# Reshaping a minibinder's interface with a NO VEIN domain protein

The target was Protein NO VEIN C-terminal domain-containing protein.

Target sequence: MPKLVGVVRAVAGDEMVSDKEIERIGMEVAMAYERMHGRAPEDVSALNLGYDIRSKGDGEVRYIEVKARATTGDVALTPNEWFKAKRFKEQYWLYIVENAAINPKLYIINNPAEKLEVIEKVESVRFIVPVNKWKWKGRVEKV

Starting binder: QKMTKPQKMRGLINAARFAFGEFGRAIERVLRDGSLSGRERRRAIRSILRRARVAAVFLAQQLREILRQ

Co-folded model of the target and the binder:
């Protein structure tokens, strides 16, 4: 069963990479991207604001939610995240990092609440964004 | 409306200095933490080095993109 490319997909080099580490890598990639573009990102993820990064520069503010995947797949927004996406509109950004532990690819989606359709999941209120929808609505940032 | 190539290069340098500075400080904190066992210390260092490798991969690809423009 390395069918997923199974072992390769689950293992970055010699070790298993935890979900927490994938998330941290996603944040680090997003923060680096913001600094590259002359903005001053601040990690506010511990504050439960409905986004992970507040990034200021060049007369704009970006409220950025970061979702990271070891490979790829659907991403989930909490009710608070979805609500903030609807509230902040063009100032709200969804950053998705695929293949985070090996060769990160960054996708950015501005105003996801207007651009993406979501699937509400009954077990908890989450707003699922299928990969076949977000890939065509965002732009690709090459790595 | 878009950043110039020199501006992108300066941004890349700034992002790199910040990221690798943070990794260096993280290693220093692990080395100074007297509460860690040897196993815990090795695990923490490996994690930091993995993150540094990924940051290097990401920034190198951004550099290649700038140079293609």
């Amino acid at each position: 069963m390395p069918k997923l490319v199974g072992v390769v997909r689950a293992v970055a080099g010699d070790e298993m990479v935890s979900d927490k580490e994938i998330e941290r890598i996603g944040m680090e990639v997003a923060m680096a991207y913001e600094r590259m573009h002359g903005r001053a990102p601040e990690d506010v993820s511990a504050l439960n604001l409905g986004y992970d990064i507040r990034s200021k520069g060049d007369g704009e503010v970006r409220y950025i939610e970061v979702k990271a995947r070891a490979t790829t797949g659907d991403v989930a927004l909490t009710p608070n995240e979805w609500f903030k996406a609807k509230r902040f509109k063009e100032q709200y950004w969804l950053y998705i990092v695929e293949n985070a532990a090996i060769n990160p690819k960054l996708y950015i989606i501005n105003n996801p609440a207007e651009k993406l359709e979501v699937i509400e999941k009954v077990e908890s209120v989450r707003f699922i964004v299928p990969v076949n929808k977000w890939k065509w609505k965002g732009r690709v940032e090459k790595v | 409306q878009k950043m110039t190539k020199p501006q992108k290069m300066r941004g890349l340098i700034n992002a790199a200095r910040f990221a690798f500075g943070e990794f260096g400080r993280a290693i220093e904190r692990v080395l100074r933490d007297g509460s860690l066992s040897g196993r815990e210390r090795r695990r923490a260092i490996r994690s930091i080095l993995r993150r540094a490798r990924v940051a290097a991969v990401f920034l190198a690809q951004q550099l290649r993109e700038i140079l293609r423009q």

All structures and binding changes here were predicted by computer, not measured in the lab.

## Around the target's Glu21, Glu28 and Met36

The first variant put tyrosine in place of the binder's Leu12 and lysine in place of Arg50, and the modelled interface deteriorated. Leucine had rested against target Met36, which tyrosine only grazed. Lysine kept the positive charge but traded a salt bridge with target Glu21 for a hydrogen bond to the target backbone at Asp14. The starting design remained the incumbent, the best so far and the parent of the next variant.

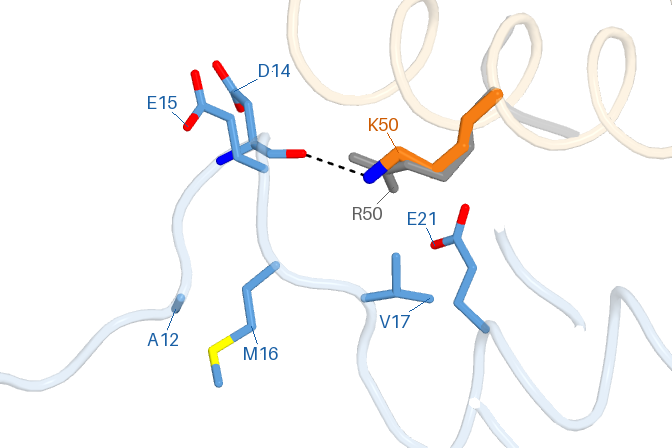
Lysine (orange) in place of binder Arg50 (gray), with target residues including Asp14, Val17 and Glu21 in blue. Throughout, dashed lines are the polar contacts of just the one model drawn; a bond that most other predictions lack is treated as absent in the text.

Leucine in place of both Arg51 and Phe58 made the binder far less likely to bind, by the model. Arginine had formed a salt bridge with target Glu28, while phenylalanine lay against the target's Val29, Tyr33, Pro104 and Leu106. The variant could not be placed reliably, so blaming the lost charge or ring is only an inference.

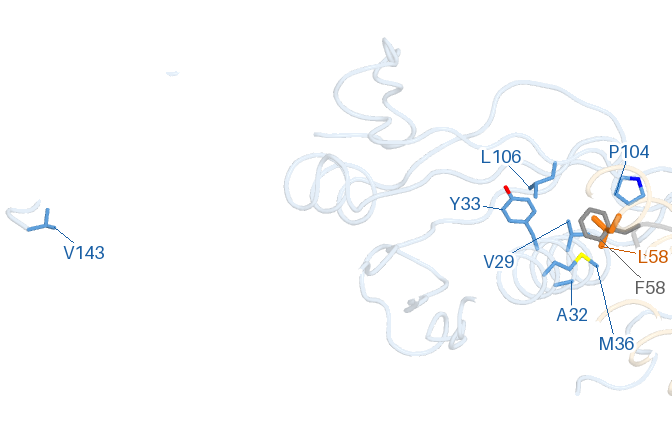
Leucine in place of binder Phe58, with target Val29, Tyr33, Pro104 and Leu106.

A binder with glutamate in place of Phe18, isoleucine in place of Gln62 and threonine in place of Arg68 scored far below the incumbent. Phenylalanine had leaned on target Arg35, and glutamine had hydrogen-bonded to the target backbone at Lys142, which isoleucine's side chain cannot do. Removing arginine's like charge near that lysine did not rescue the variant, whose position on the target was uncertain.

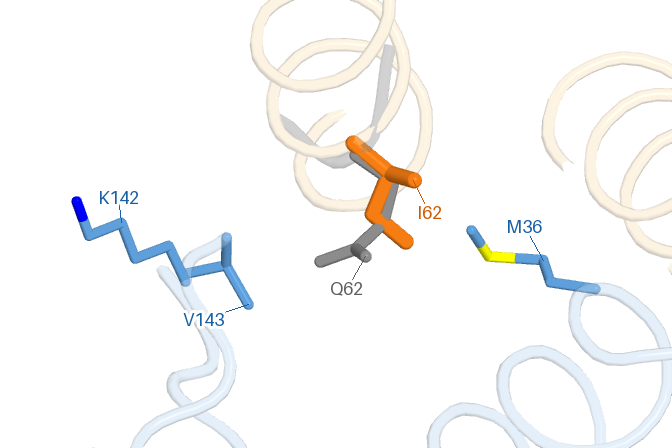
Isoleucine in place of binder Gln62, overlaid on the incumbent's pose beside target Met36, Lys142 and Val143.

Asparagine in place of the binder's Ser47 and isoleucine in place of Val54 left predicted binding about the same. Serine's hydrogen bond to target Glu21 disappeared, while isoleucine added target Ile102 to valine's neighbours, Ile25, Ala101 and Pro104. Neither substitution was kept.

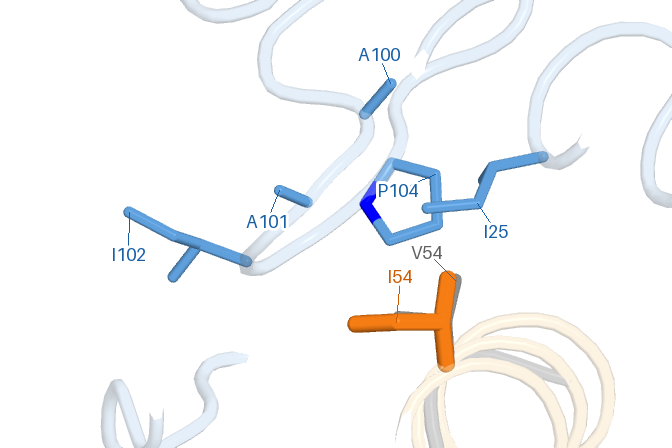
Isoleucine in place of binder Val54, among target Ile25, Ala101, Ile102 and Pro104.

## The target helix from Val29 to His37

Arginine in place of the binder's Met3, with leucine in place of Ala55, was predicted to strengthen binding greatly. Arginine, in the opening loop, kept methionine's contact with target His37 and added a hydrogen bond to the backbone of target Met36. On the binder's second helix, leucine reached target Val29 where alanine had no lasting contact, plausibly burying more nonpolar surface. Either could explain the gain, and both entered the new incumbent.

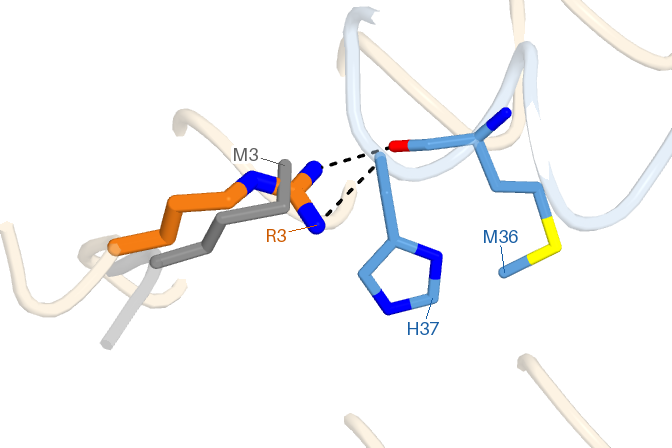
Arginine in place of binder Met3, beside target Met36 and His37.

With lysine in place of binder Arg39 and tryptophan in place of Gln62, the modelled interface deteriorated. Position 39 stayed out of the interface. Tryptophan spread across the target's Tyr33, Met36, His37 and Val143, but glutamine's hydrogen bond to the target backbone vanished and binder Phe58 lost target Tyr33. The large ring may have disturbed its neighbour's fit.

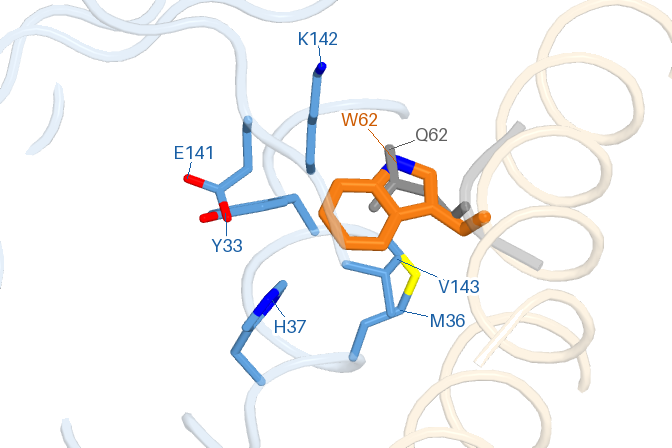
Tryptophan in place of binder Gln62, with target Tyr33, Met36, His37 and Val143.

Tyrosine in place of Arg3, alanine in place of Leu12 and phenylalanine in place of Leu55 made the binder much less likely to bind, by the model. Tyrosine still touched target His37, now hydrogen-bonding to its backbone. Alanine scarcely reached target Met36, and phenylalanine met target Ala32 instead of Val29, suggesting that the leucines had fitted their sites better.

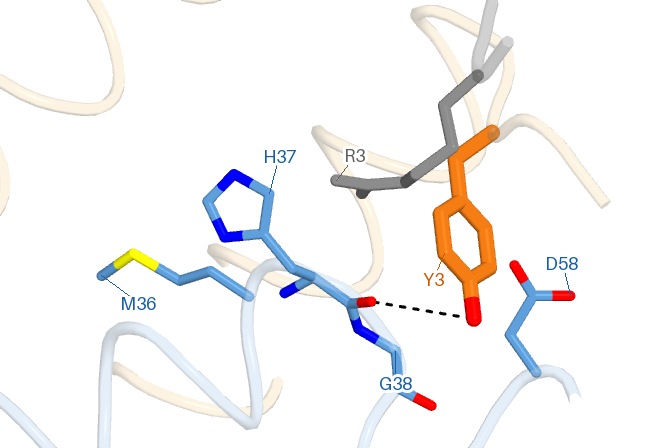
Tyrosine in place of binder Arg3, near target Met36, His37, Gly38 and Asp58.

The next variant had aspartate in place of binder Phe18, methionine in place of Leu55 and serine in place of Phe58, and scored far below the incumbent. No dependable arrangement emerged. Small polar side chains were probably poor replacements for rings that had covered target Arg35 and the target's hydrophobic Val29, Tyr33 and Leu106.

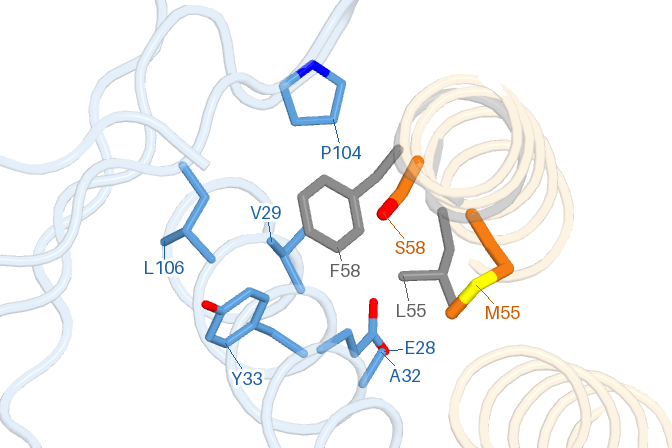
Serine in place of binder Phe58 and methionine in place of Leu55, overlaid on the incumbent's pose near target Val29, Tyr33 and Leu106.

With histidine in place of binder Phe18, tryptophan in place of Phe58 and phenylalanine in place of Leu59, the modelled interface improved. Histidine kept a ring against target Arg35 and added a hydrogen bond to it. The broader tryptophan retained the target's Val29 and Tyr33, gave up Leu106 and reached Ala32, Met36 and Pro104. Phenylalanine settled on target Ala32, which leucine had only brushed. All three passed into the new incumbent, their separate contributions unresolved.

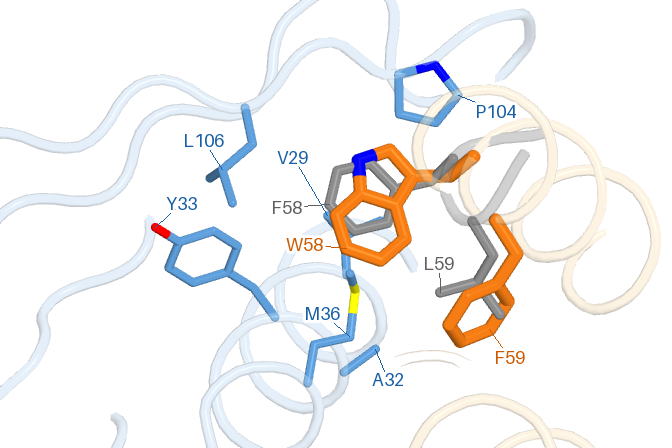
Tryptophan in place of binder Phe58 and phenylalanine in place of Leu59, with target Val29, Ala32, Tyr33 and Met36.

## The target's Ile25 and Pro104 patch and its surroundings

Glutamine in place of the binder's Arg10, alanine in place of Arg32 and isoleucine in place of Val54 scored about level with the incumbent, which stayed. The first two positions had no regular target partner before or after, and isoleucine touched the same target residues as valine.

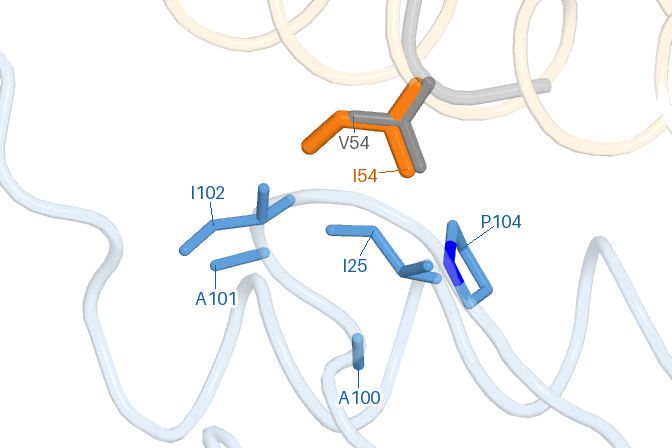
Isoleucine in place of binder Val54, beside target Ile25, Ala101 and Pro104.

Tryptophan in place of binder Ala15, methionine in place of Val54 and leucine in place of Gln61 were predicted to diminish binding sharply. Alanine had sat against the target's Ala32, Arg35 and Met36, perhaps leaving no room for tryptophan. Leucine could not reproduce glutamine's hydrogen bonds to target Asn103, Lys105 and the Pro104 backbone. With no trustworthy structure for the complex, both explanations remained tentative.

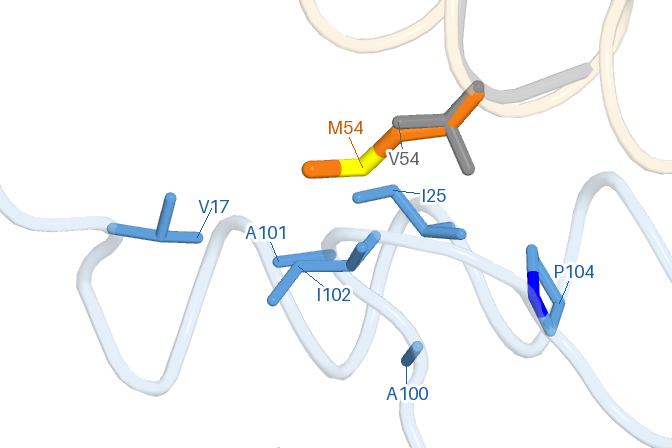
Methionine in place of binder Val54, overlaid on the incumbent's pose near target Ile25, Ala101 and Pro104.

Arginine in place of binder Ile13 and isoleucine in place of Val54 made little predicted difference and were not adopted. Position 13 did not engage the target, and isoleucine's extra carbon found no new partner.

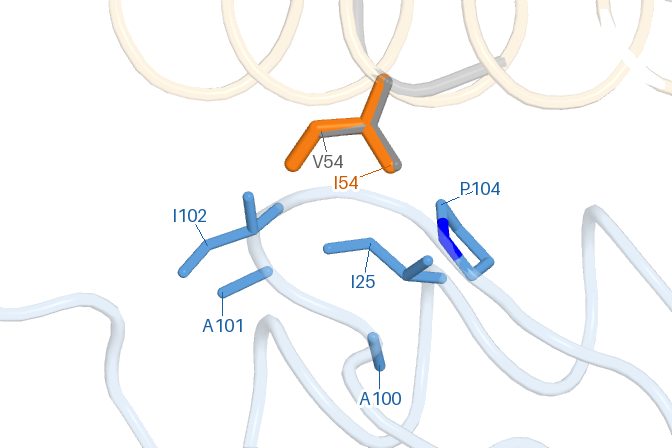
Target Ile25, Ala101 and Pro104 around isoleucine in place of binder Val54.

Histidine in place of binder Lys2, isoleucine in place of Val54 and alanine in place of Leu55 were predicted to weaken binding. Alanine lost leucine's contacts with target Glu28 and Val29. Although not tested alone, that shortening seemed the likeliest cause, since position 2 made no lasting contact and isoleucine had been tolerated before.

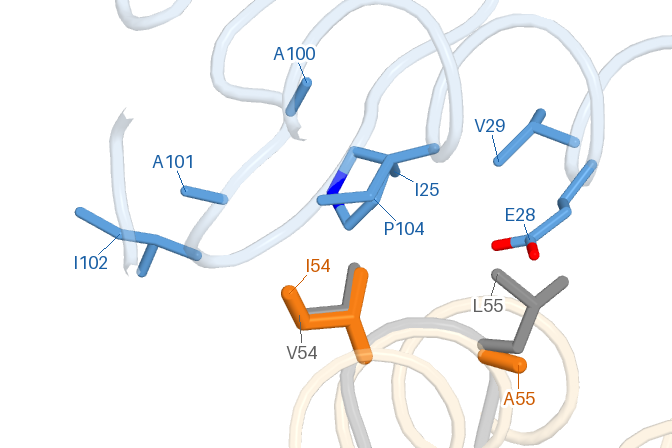
Isoleucine in place of binder Val54 and alanine in place of Leu55, with target Ile25, Glu28 and Val29.

The binder next took alanine in place of both Arg39 and Leu55, plus phenylalanine in place of Trp58, and the modelled interface deteriorated badly. Position 39 remained uninvolved, and position 55 again lost its contacts. The smaller ring regained target Leu106 but surrendered Ala32, Met36 and Pro104, which may explain the steeper fall.

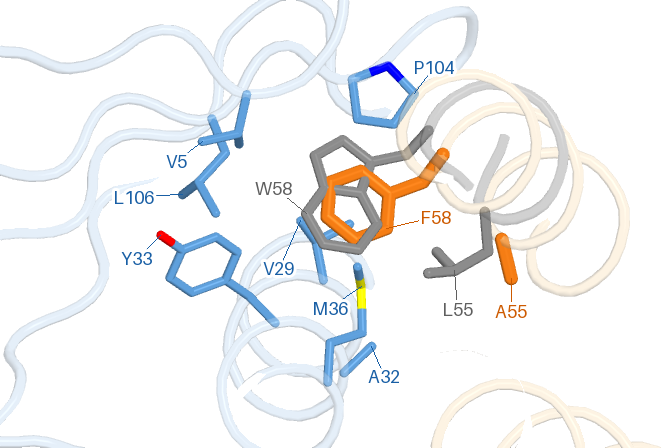
Phenylalanine in place of binder Trp58 and alanine in place of Leu55, with target Val29, Tyr33, Met36 and Leu106.

## The target's charged residues, from Glu21 to Arg35

A variant with arginine in place of binder His18, valine in place of Phe23 and alanine in place of Val57 scored far below the incumbent. Arginine replaced a hydrogen bond to target Arg35 with a probably repulsive like charge. Valine lost phenylalanine's contact with target Glu28, and alanine only skimmed target Asn103.

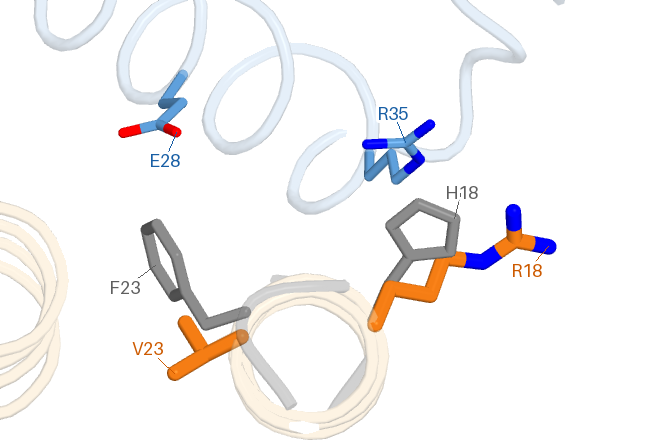
Arginine in place of binder His18 and valine in place of Phe23, with target Glu28 and Arg35.

With leucine in place of binder Ala19 and arginine in place of Leu49, predicted binding held steady and the incumbent stood. Neither original residue had engaged the target. The new leucine just grazed target Glu28, and arginine found no stable partner.

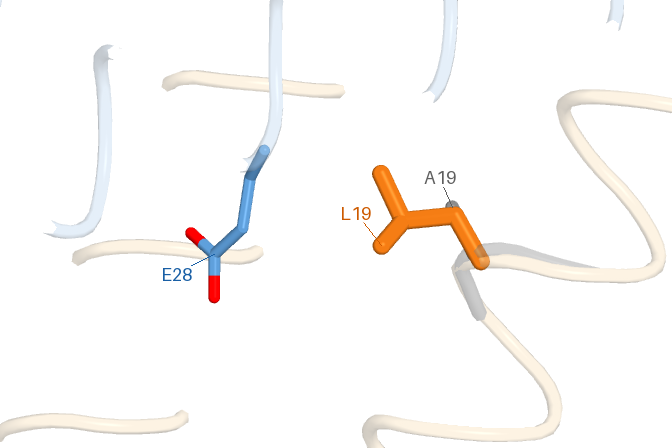
Leucine in place of binder Ala19, near target Glu28.

Asparagine in place of binder Ser47 and isoleucine in place of Val54, tried on this incumbent, again scored about level and were not kept. Asparagine made fuller contact with target Glu21, and binder Arg51 gained a salt bridge to it. The contacts did not explain why no gain followed.

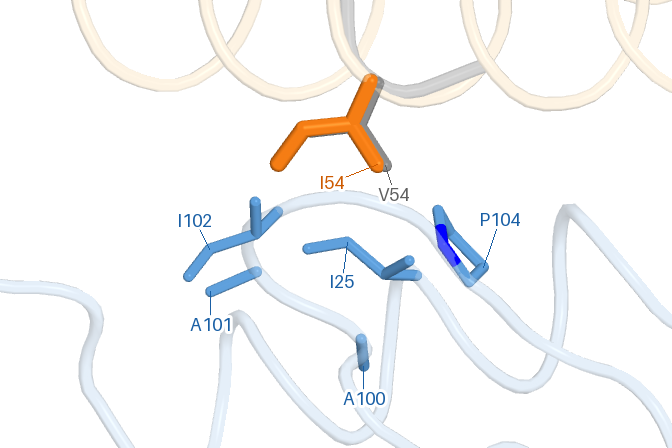
Isoleucine in place of binder Val54, with target Ile25, Ala101 and Pro104.

Tryptophan in place of binder Arg51 and phenylalanine in place of Val57 were predicted to weaken binding greatly. Tryptophan still lay against target Arg24 and Ile25 but could not form the salt bridge with target Glu28. Phenylalanine, like valine, touched target Asn103. Contacts made by the binder's His18, Phe23 and Leu55 also disappeared, suggesting that the added bulk shifted the wider fit.

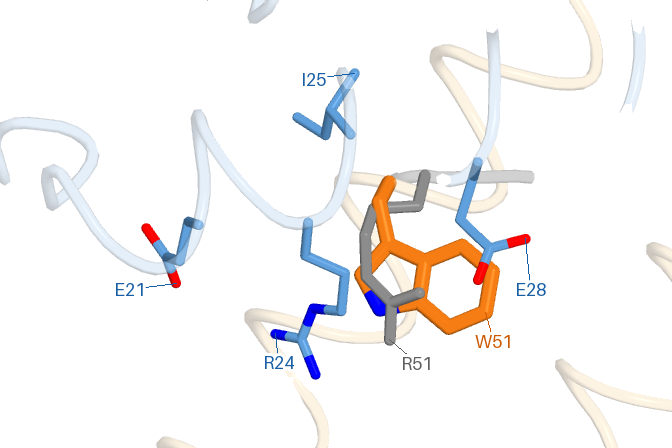
Tryptophan in place of binder Arg51, with target Glu21, Arg24, Ile25 and Glu28.

Tyrosine in place of Gly11 and glycine in place of Ser47 made the binder less likely to bind, by the model. Position 47 still only brushed target Glu21, while tyrosine gained packing against target Met36 and Gly38. Binder Arg3, however, left target Met36 and His37 for a salt bridge with target Asp58, and binder Ala15 lost target Ala32. The new ring may have displaced more useful contacts than it supplied.

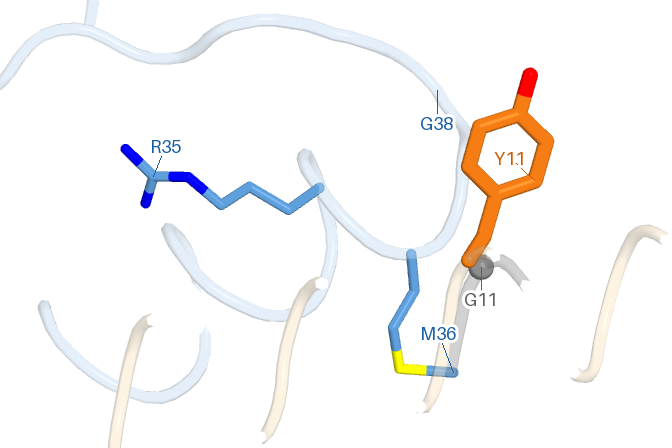
Tyrosine in place of binder Gly11, with target Arg35, Met36 and Gly38.

## The whole interface

The best design differed from the start in carrying Arg3, His18, Leu55, Trp58 and Phe59, and was far more likely to bind, by the model. Its interface was predicted with confidence.

Final binder: QKRTKPQKMRGLINAARHAFGEFGRAIERVLRDGSLSGRERRRAIRSILRRARVLAVWFAQQLREILRQ

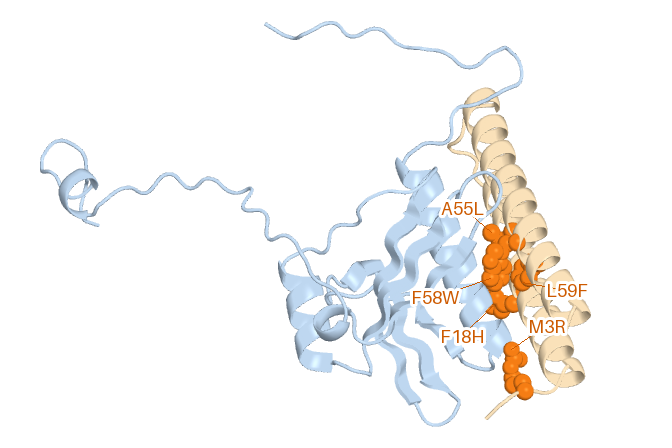
The final complex, with the target pale blue, the binder pale orange and side chains that differ from the start as orange spheres.

The predictions favored a hydrophobic centre against the target helix from Val29 to Met36. On the binder, that meant a broad aromatic ring at 58, leucine at 12 and 55, phenylalanine at 59 and a small residue at 15. At binder position 54, valine and isoleucine served about equally against the target's Ile25, Ala101 and Pro104.

Around that centre, they favored matched polar partners. The binder's Arg50 and Arg51 formed salt bridges with target Glu21 and Glu28. Hydrogen bonds linked binder Arg3 to target His37 and the Met36 backbone, binder His18 to target Arg35, and binder Gln61 to the target stretch from Asn103 to Lys105.

Because substitutions came in groups, these preferences remain inferences. The predictions argued against shrinking the central side chains, giving up the salt bridges or facing target Arg35 with a positive charge. They also disfavored variants with large rings at binder positions 11, 15, 51 or 62, even when a ring touched more of the target.